# An antibody against a Nudix hydrolase domain, mutant by mutant

A tyrosine stood on a helix, surrounded by charged residues and neighboured by glutamate-rich loops. It marked our site on the target, a Nudix hydrolase domain-containing protein from the Terrabacteria group. Nobody measured binding here; every structure and outcome came from computation.

The target sequence: MEVKFYSLSDETRVSCRDMNYGRPFSCQTVEEQVLKFAVIISRADGKWVFCKHKDRNTYEVPGGHREENESILETAKRELYEETGAIEYDLRPVCVYSVIGRTRVNQTGEETFGMLYYAEIRKFEQELYSEIEKVELFEELPEAWTYPDIQPLLIREYLRREARY

The starting antibody Fv: VH: QVQLVQSGAEVKKPGASVKVSCKAFGYTSTTSQSHWVRQAPGQGLEWVGWISVHKGYSRYAQKFQGRVTMTRDTSISTAYMELSRLRSDDTAVYYCARISIPQSPSAFYYWGQGTMVTVSS VL: DIQMTQSPSSVSASVGDRVTIACQASQSIESYLNWYQQRPGKAPQLLIYKASNLHSGVPSRFSGSGSGTDFTLTINSLQPEDFATYYCQQMLKRPITFGGGTKLEIK

That tyrosine was target Tyr81. Antibody residues were labelled heavy or light and numbered sequentially along each chain. Each mutant was compared with the reference, the best design up to that point.

## 1. Heavy I101H and S106R, light Y32W

With heavy I101H, heavy S106R and light Y32W, computed binding went down sharply. Heavy Ile101 had rested against target Arg78 and Tyr81, heavy Ser106 had grazed target Ile87, and light Tyr32 had hydrogen-bonded to target Glu88. The mutant could not be placed reliably, and no single substitution could be blamed.

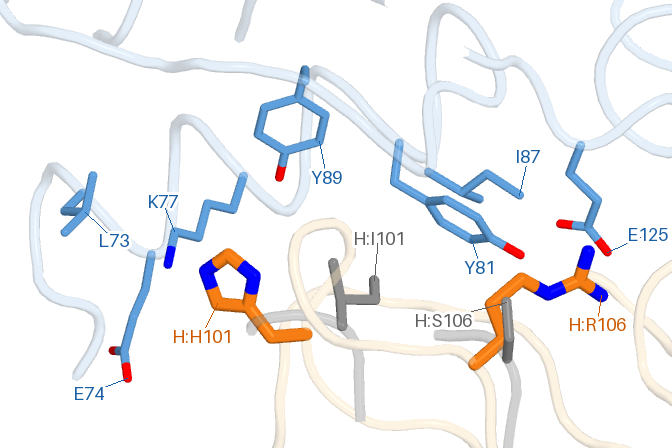
Heavy I101H and S106R laid onto the earlier pose, with old side chains gray, new ones orange, and target residues including Tyr81 and Ile87 blue. Throughout, dashed lines are the polar contacts of just the one model drawn; only those that persist from model to model count as bonds in the text.

## 2. Heavy Q33I, Y57A and P102L

Heavy Q33I, Y57A and P102L had a large positive predicted effect, and this mutant became the reference. Heavy residue 33 gave up a hydrogen bond to target Tyr81 and settled against target Tyr129. Heavy residue 57 lost its contact with target Glu131, while heavy Leu102 reached target Lys77 as well as Glu74.

The pose shifted too, bringing heavy Trp50 against target Glu127 and Tyr129. Nonpolar packing around that tyrosine may have helped, but the credit belonged to the whole set.

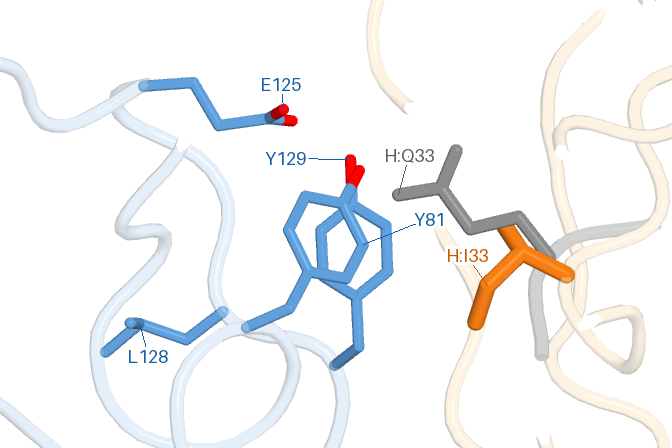
Heavy Q33I with target Tyr81, Leu128 and Tyr129.

## 3. Heavy L102V and Q103I

Heavy L102V and Q103I left computed binding about level and were not kept. The shorter valine withdrew from target Lys77 and only brushed Glu74, while heavy residue 103 had no lasting partner in either form. This part of heavy CDR3 seemed tolerant.

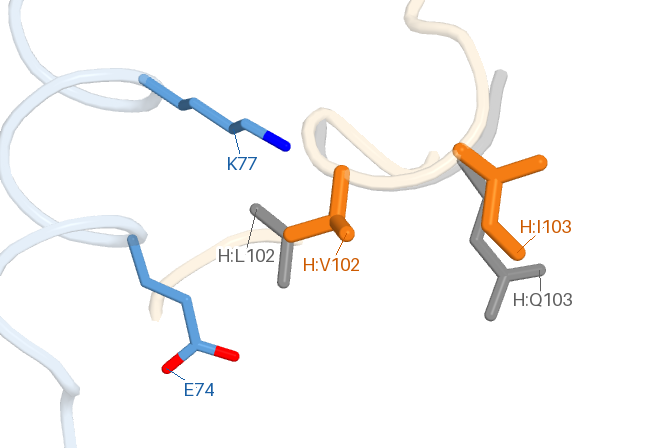
Heavy L102V and Q103I with target Glu74 and Lys77.

## 4. Light L92D

For light L92D, the predicted effect was strongly negative. The leucine had only skimmed target Lys123, whereas the aspartate formed a salt bridge with it, so the contacts did not explain the loss. Perhaps stripping water from a carboxylate near target Glu125 cost more than the bridge returned.

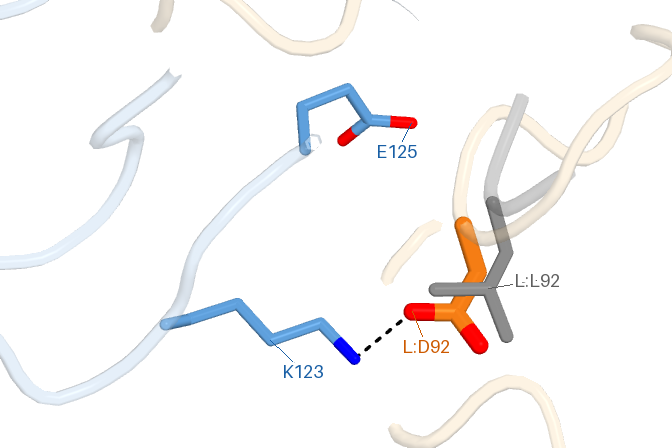
Light L92D with target Lys123 and Glu125.

## 5. Heavy S29F

Heavy S29F was roughly neutral in the prediction, and the reference stood. The serine had touched target Glu67 and hydrogen-bonded to target Glu70 and Arg78. Phenylalanine, lacking a hydroxyl, merely grazed target Glu74. Those hydrogen bonds apparently added little, possibly because water could replace them.

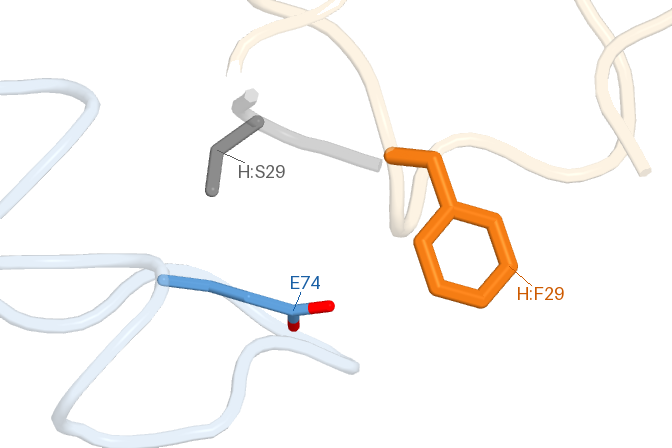
Heavy S29F near target Glu74, with the old binder laid onto the new pose.

## 6. Heavy I99P, light K93Y

Computed binding went up with heavy I99P and light K93Y, and both were carried forward. The proline retained little of the isoleucine's contact with target Tyr81. Light Lys93 had lacked a stable partner, but the tyrosine lay against target Gln126, and heavy Tyr27 regained a contact with target Asn69. The new ring may have added useful packing, or proline may have stiffened its loop; neither was tested alone.

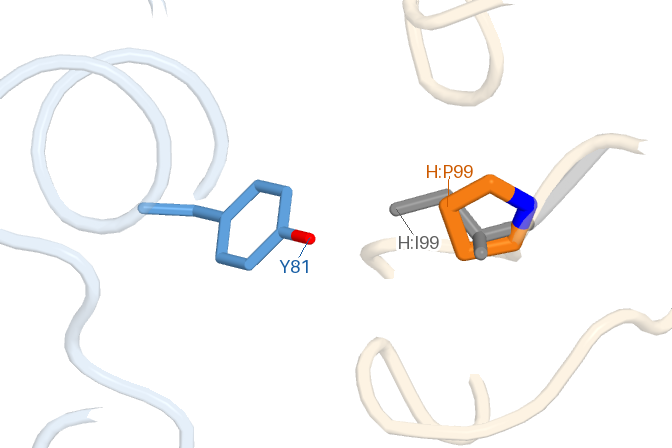
Heavy I99P with target Tyr81.

## 7. Heavy H35S

Heavy H35S sent computed binding far down. The histidine had made only glancing contact with target Tyr129, and the serine made none that persisted. So small a difference hardly explained the result. The histidine may instead have supported neighbouring antibody loops, a job for which serine would be too small.

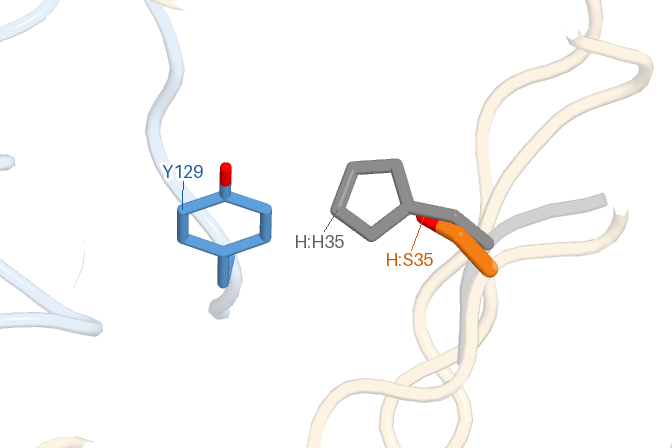
Heavy H35S with target Tyr129.

## 8. Heavy K55L and I101N

Together, heavy K55L and I101N had a large negative predicted effect. The lysine had formed salt bridges with target Glu79 and Glu82, despite the like charge of target Arg78 nearby. The isoleucine had lain across target Lys77, Arg78 and Tyr81.

No dependable pose emerged, so any explanation was an inference: leucine could not pair with acids, and asparagine offered less nonpolar surface. Both mutants that replaced heavy Ile101 fared badly, though neither isolated it.

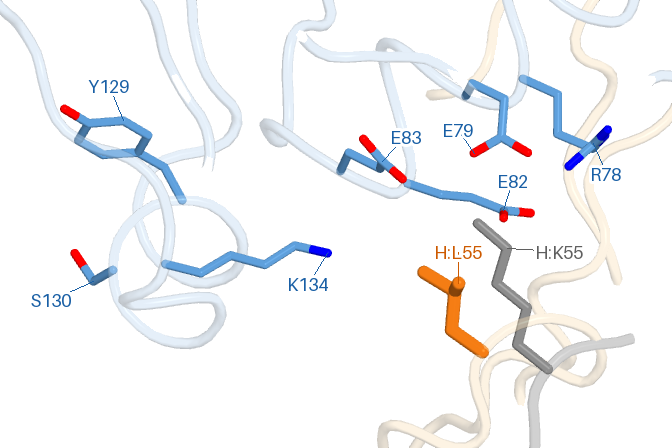
Heavy K55L with target Arg78, Glu79, Glu82 and Ser130.

## 9. Heavy P105V, light R94V

When heavy P105V was paired with light R94V, computed binding went down steeply. The proline had nestled against target Tyr81 and Ile87. The arginine had made salt bridges to target Glu125 and Glu127 and a hydrogen bond to target Tyr129, which a valine side chain could not supply. That loss was a plausible cause, but the mutant's placement was uncertain and the proline could also have mattered.

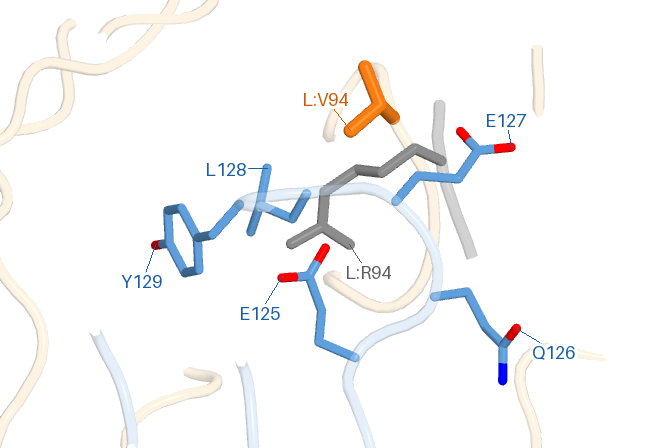
Light R94V with the target loop from Glu125 to Tyr129.

## 10. Light R94K

Light R94K made little difference to computed binding, so arginine stayed. Lysine kept the salt bridge to target Glu125 and still leaned on Glu127, although the bridge to the latter and the hydrogen bond to target Tyr129 disappeared. A long, positive side chain seemed sufficient here.

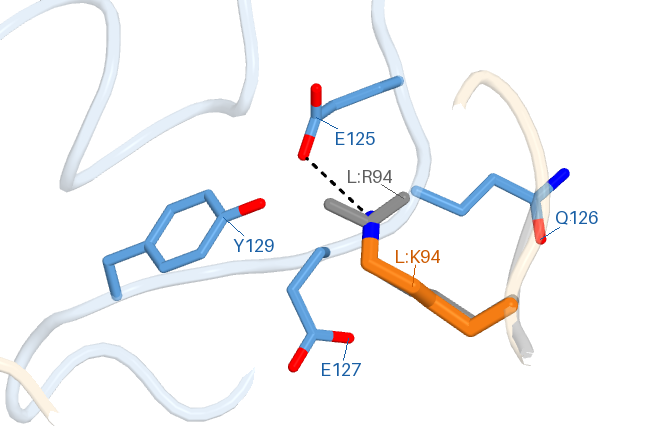
Light R94K with target Glu125, Glu127 and Tyr129.

## 11. Heavy T30H and R59K

The predicted effect of heavy T30H with R59K was negligible, and neither was retained. Histidine lost the threonine's contact with target Glu74, while lysine preserved the arginine's salt bridge to target Glu127. Again, one positive residue appeared able to stand in for another beside this acidic loop.

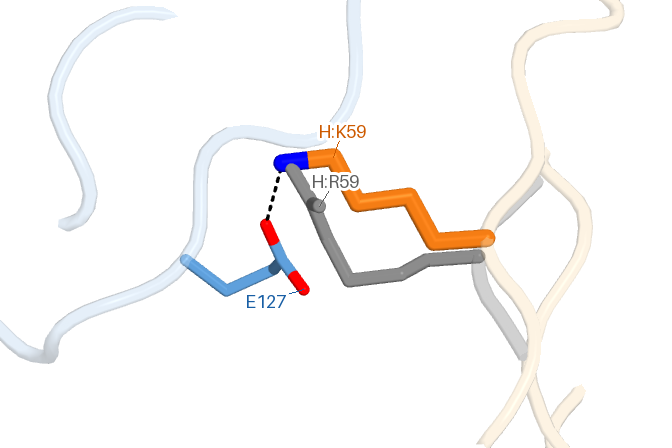
Heavy R59K with target Glu127.

## 12. Heavy S29R, light Y32L

Heavy S29R and light Y32L drove computed binding down a long way. The arginine traded the serine's contact with target Glu70 for a salt bridge to target Glu74. Light Tyr32 had covered target Ile87, Glu88 and Lys123 and hydrogen-bonded to the glutamate; leucine reached only Ile87. Because heavy position 29 had tolerated phenylalanine, the lost tyrosine was the likelier cause, though an unproven one.

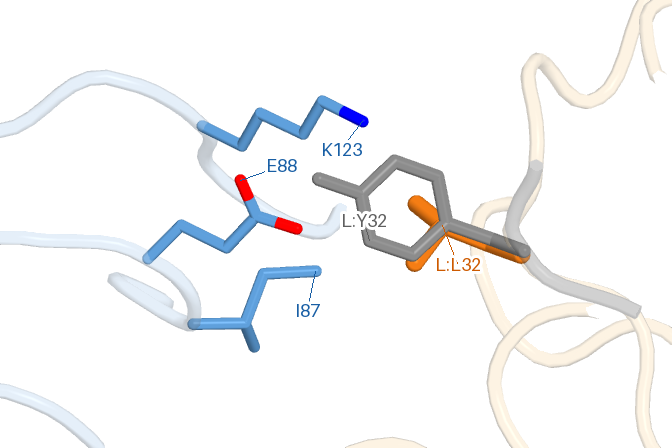
Light Y32L with target Ile87, Glu88 and Lys123.

## 13. Heavy S52N

With heavy S52N, the predicted effect was positive, giving a new reference. Serine had scarcely reached target Tyr129. Asparagine hydrogen-bonded to that residue's backbone and to target Glu82. Its longer side chain, ending in an amide, probably had the reach to link the target's loop and helix.

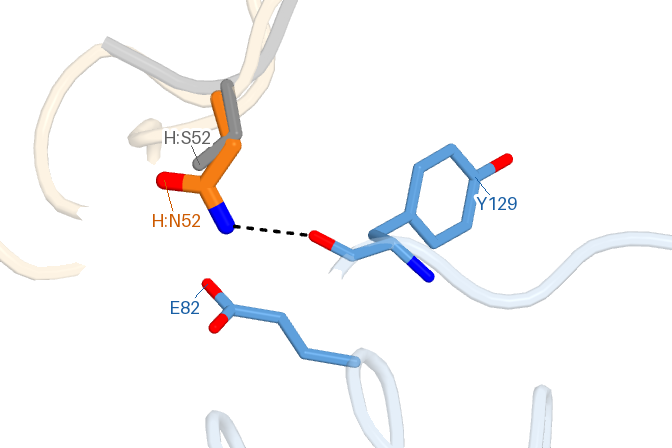
Heavy S52N with target Glu82 and Tyr129.

## 14. Heavy H54N

After heavy H54N, computed binding held about steady, and the reference was unchanged. Asparagine sat more snugly against target Glu67 than histidine had, but the added contact brought no evident benefit.

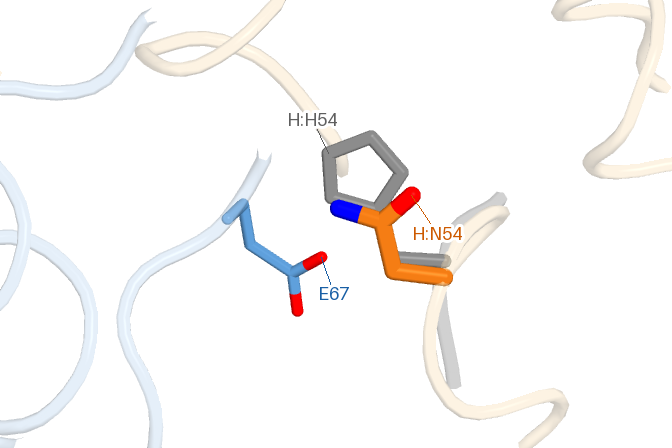
Heavy H54N with target Glu67.

## What the target wanted

The best design was mutant 13, with computed binding far above the start. It carried heavy Q33I, S52N, Y57A, I99P and P102L, plus light K93Y.

Its sequence: VH: QVQLVQSGAEVKKPGASVKVSCKAFGYTSTTSISHWVRQAPGQGLEWVGWINVHKGASRYAQKFQGRVTMTRDTSISTAYMELSRLRSDDTAVYYCARPSILQSPSAFYYWGQGTMVTVSS VL: DIQMTQSPSSVSASVGDRVTIACQASQSIESYLNWYQQRPGKAPQLLIYKASNLHSGVPSRFSGSGSGTDFTLTINSLQPEDFATYYCQQMLYRPITFGGGTKLEIK

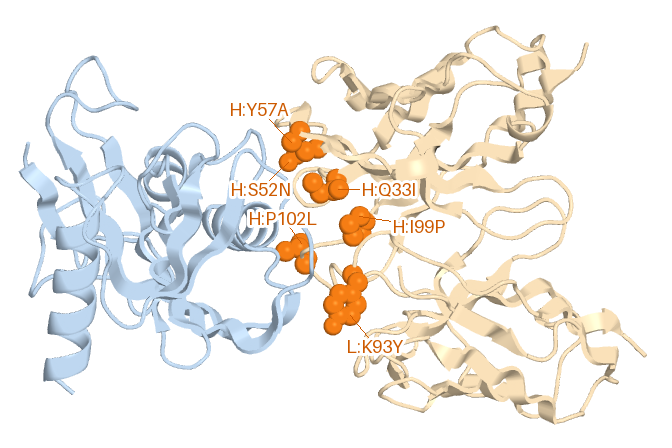
The final complex, with the target pale blue, the binder pale orange, and side chains differing from the start as orange spheres.

The predictions favored nonpolar side chains against the target's tyrosines: heavy Ile101 and Pro105 at target Tyr81, and heavy Ile33 and Trp50 at target Tyr129. Between helix and loop they favored an amide at heavy 52, the only gain traced to a single substitution. Light Tyr32 offered a ring and a hydroxyl to the strand around target Glu88, and light Tyr93 covered target Gln126.

The target's acids were best met by positive side chains at heavy 55, heavy 59 and light 94, with lysine or arginine serving at the last two. Heavy 30, 54 and 103 looked more forgiving.

The predictions argued against aspartate at light 92 and serine at heavy 35. Less certainly, since those substitutions came in groups, they disfavored polar residues at heavy 101, replacing light Tyr32 or heavy Pro105, and removing the charge at heavy 55 or light 94. A new salt bridge was no guarantee of better computed binding.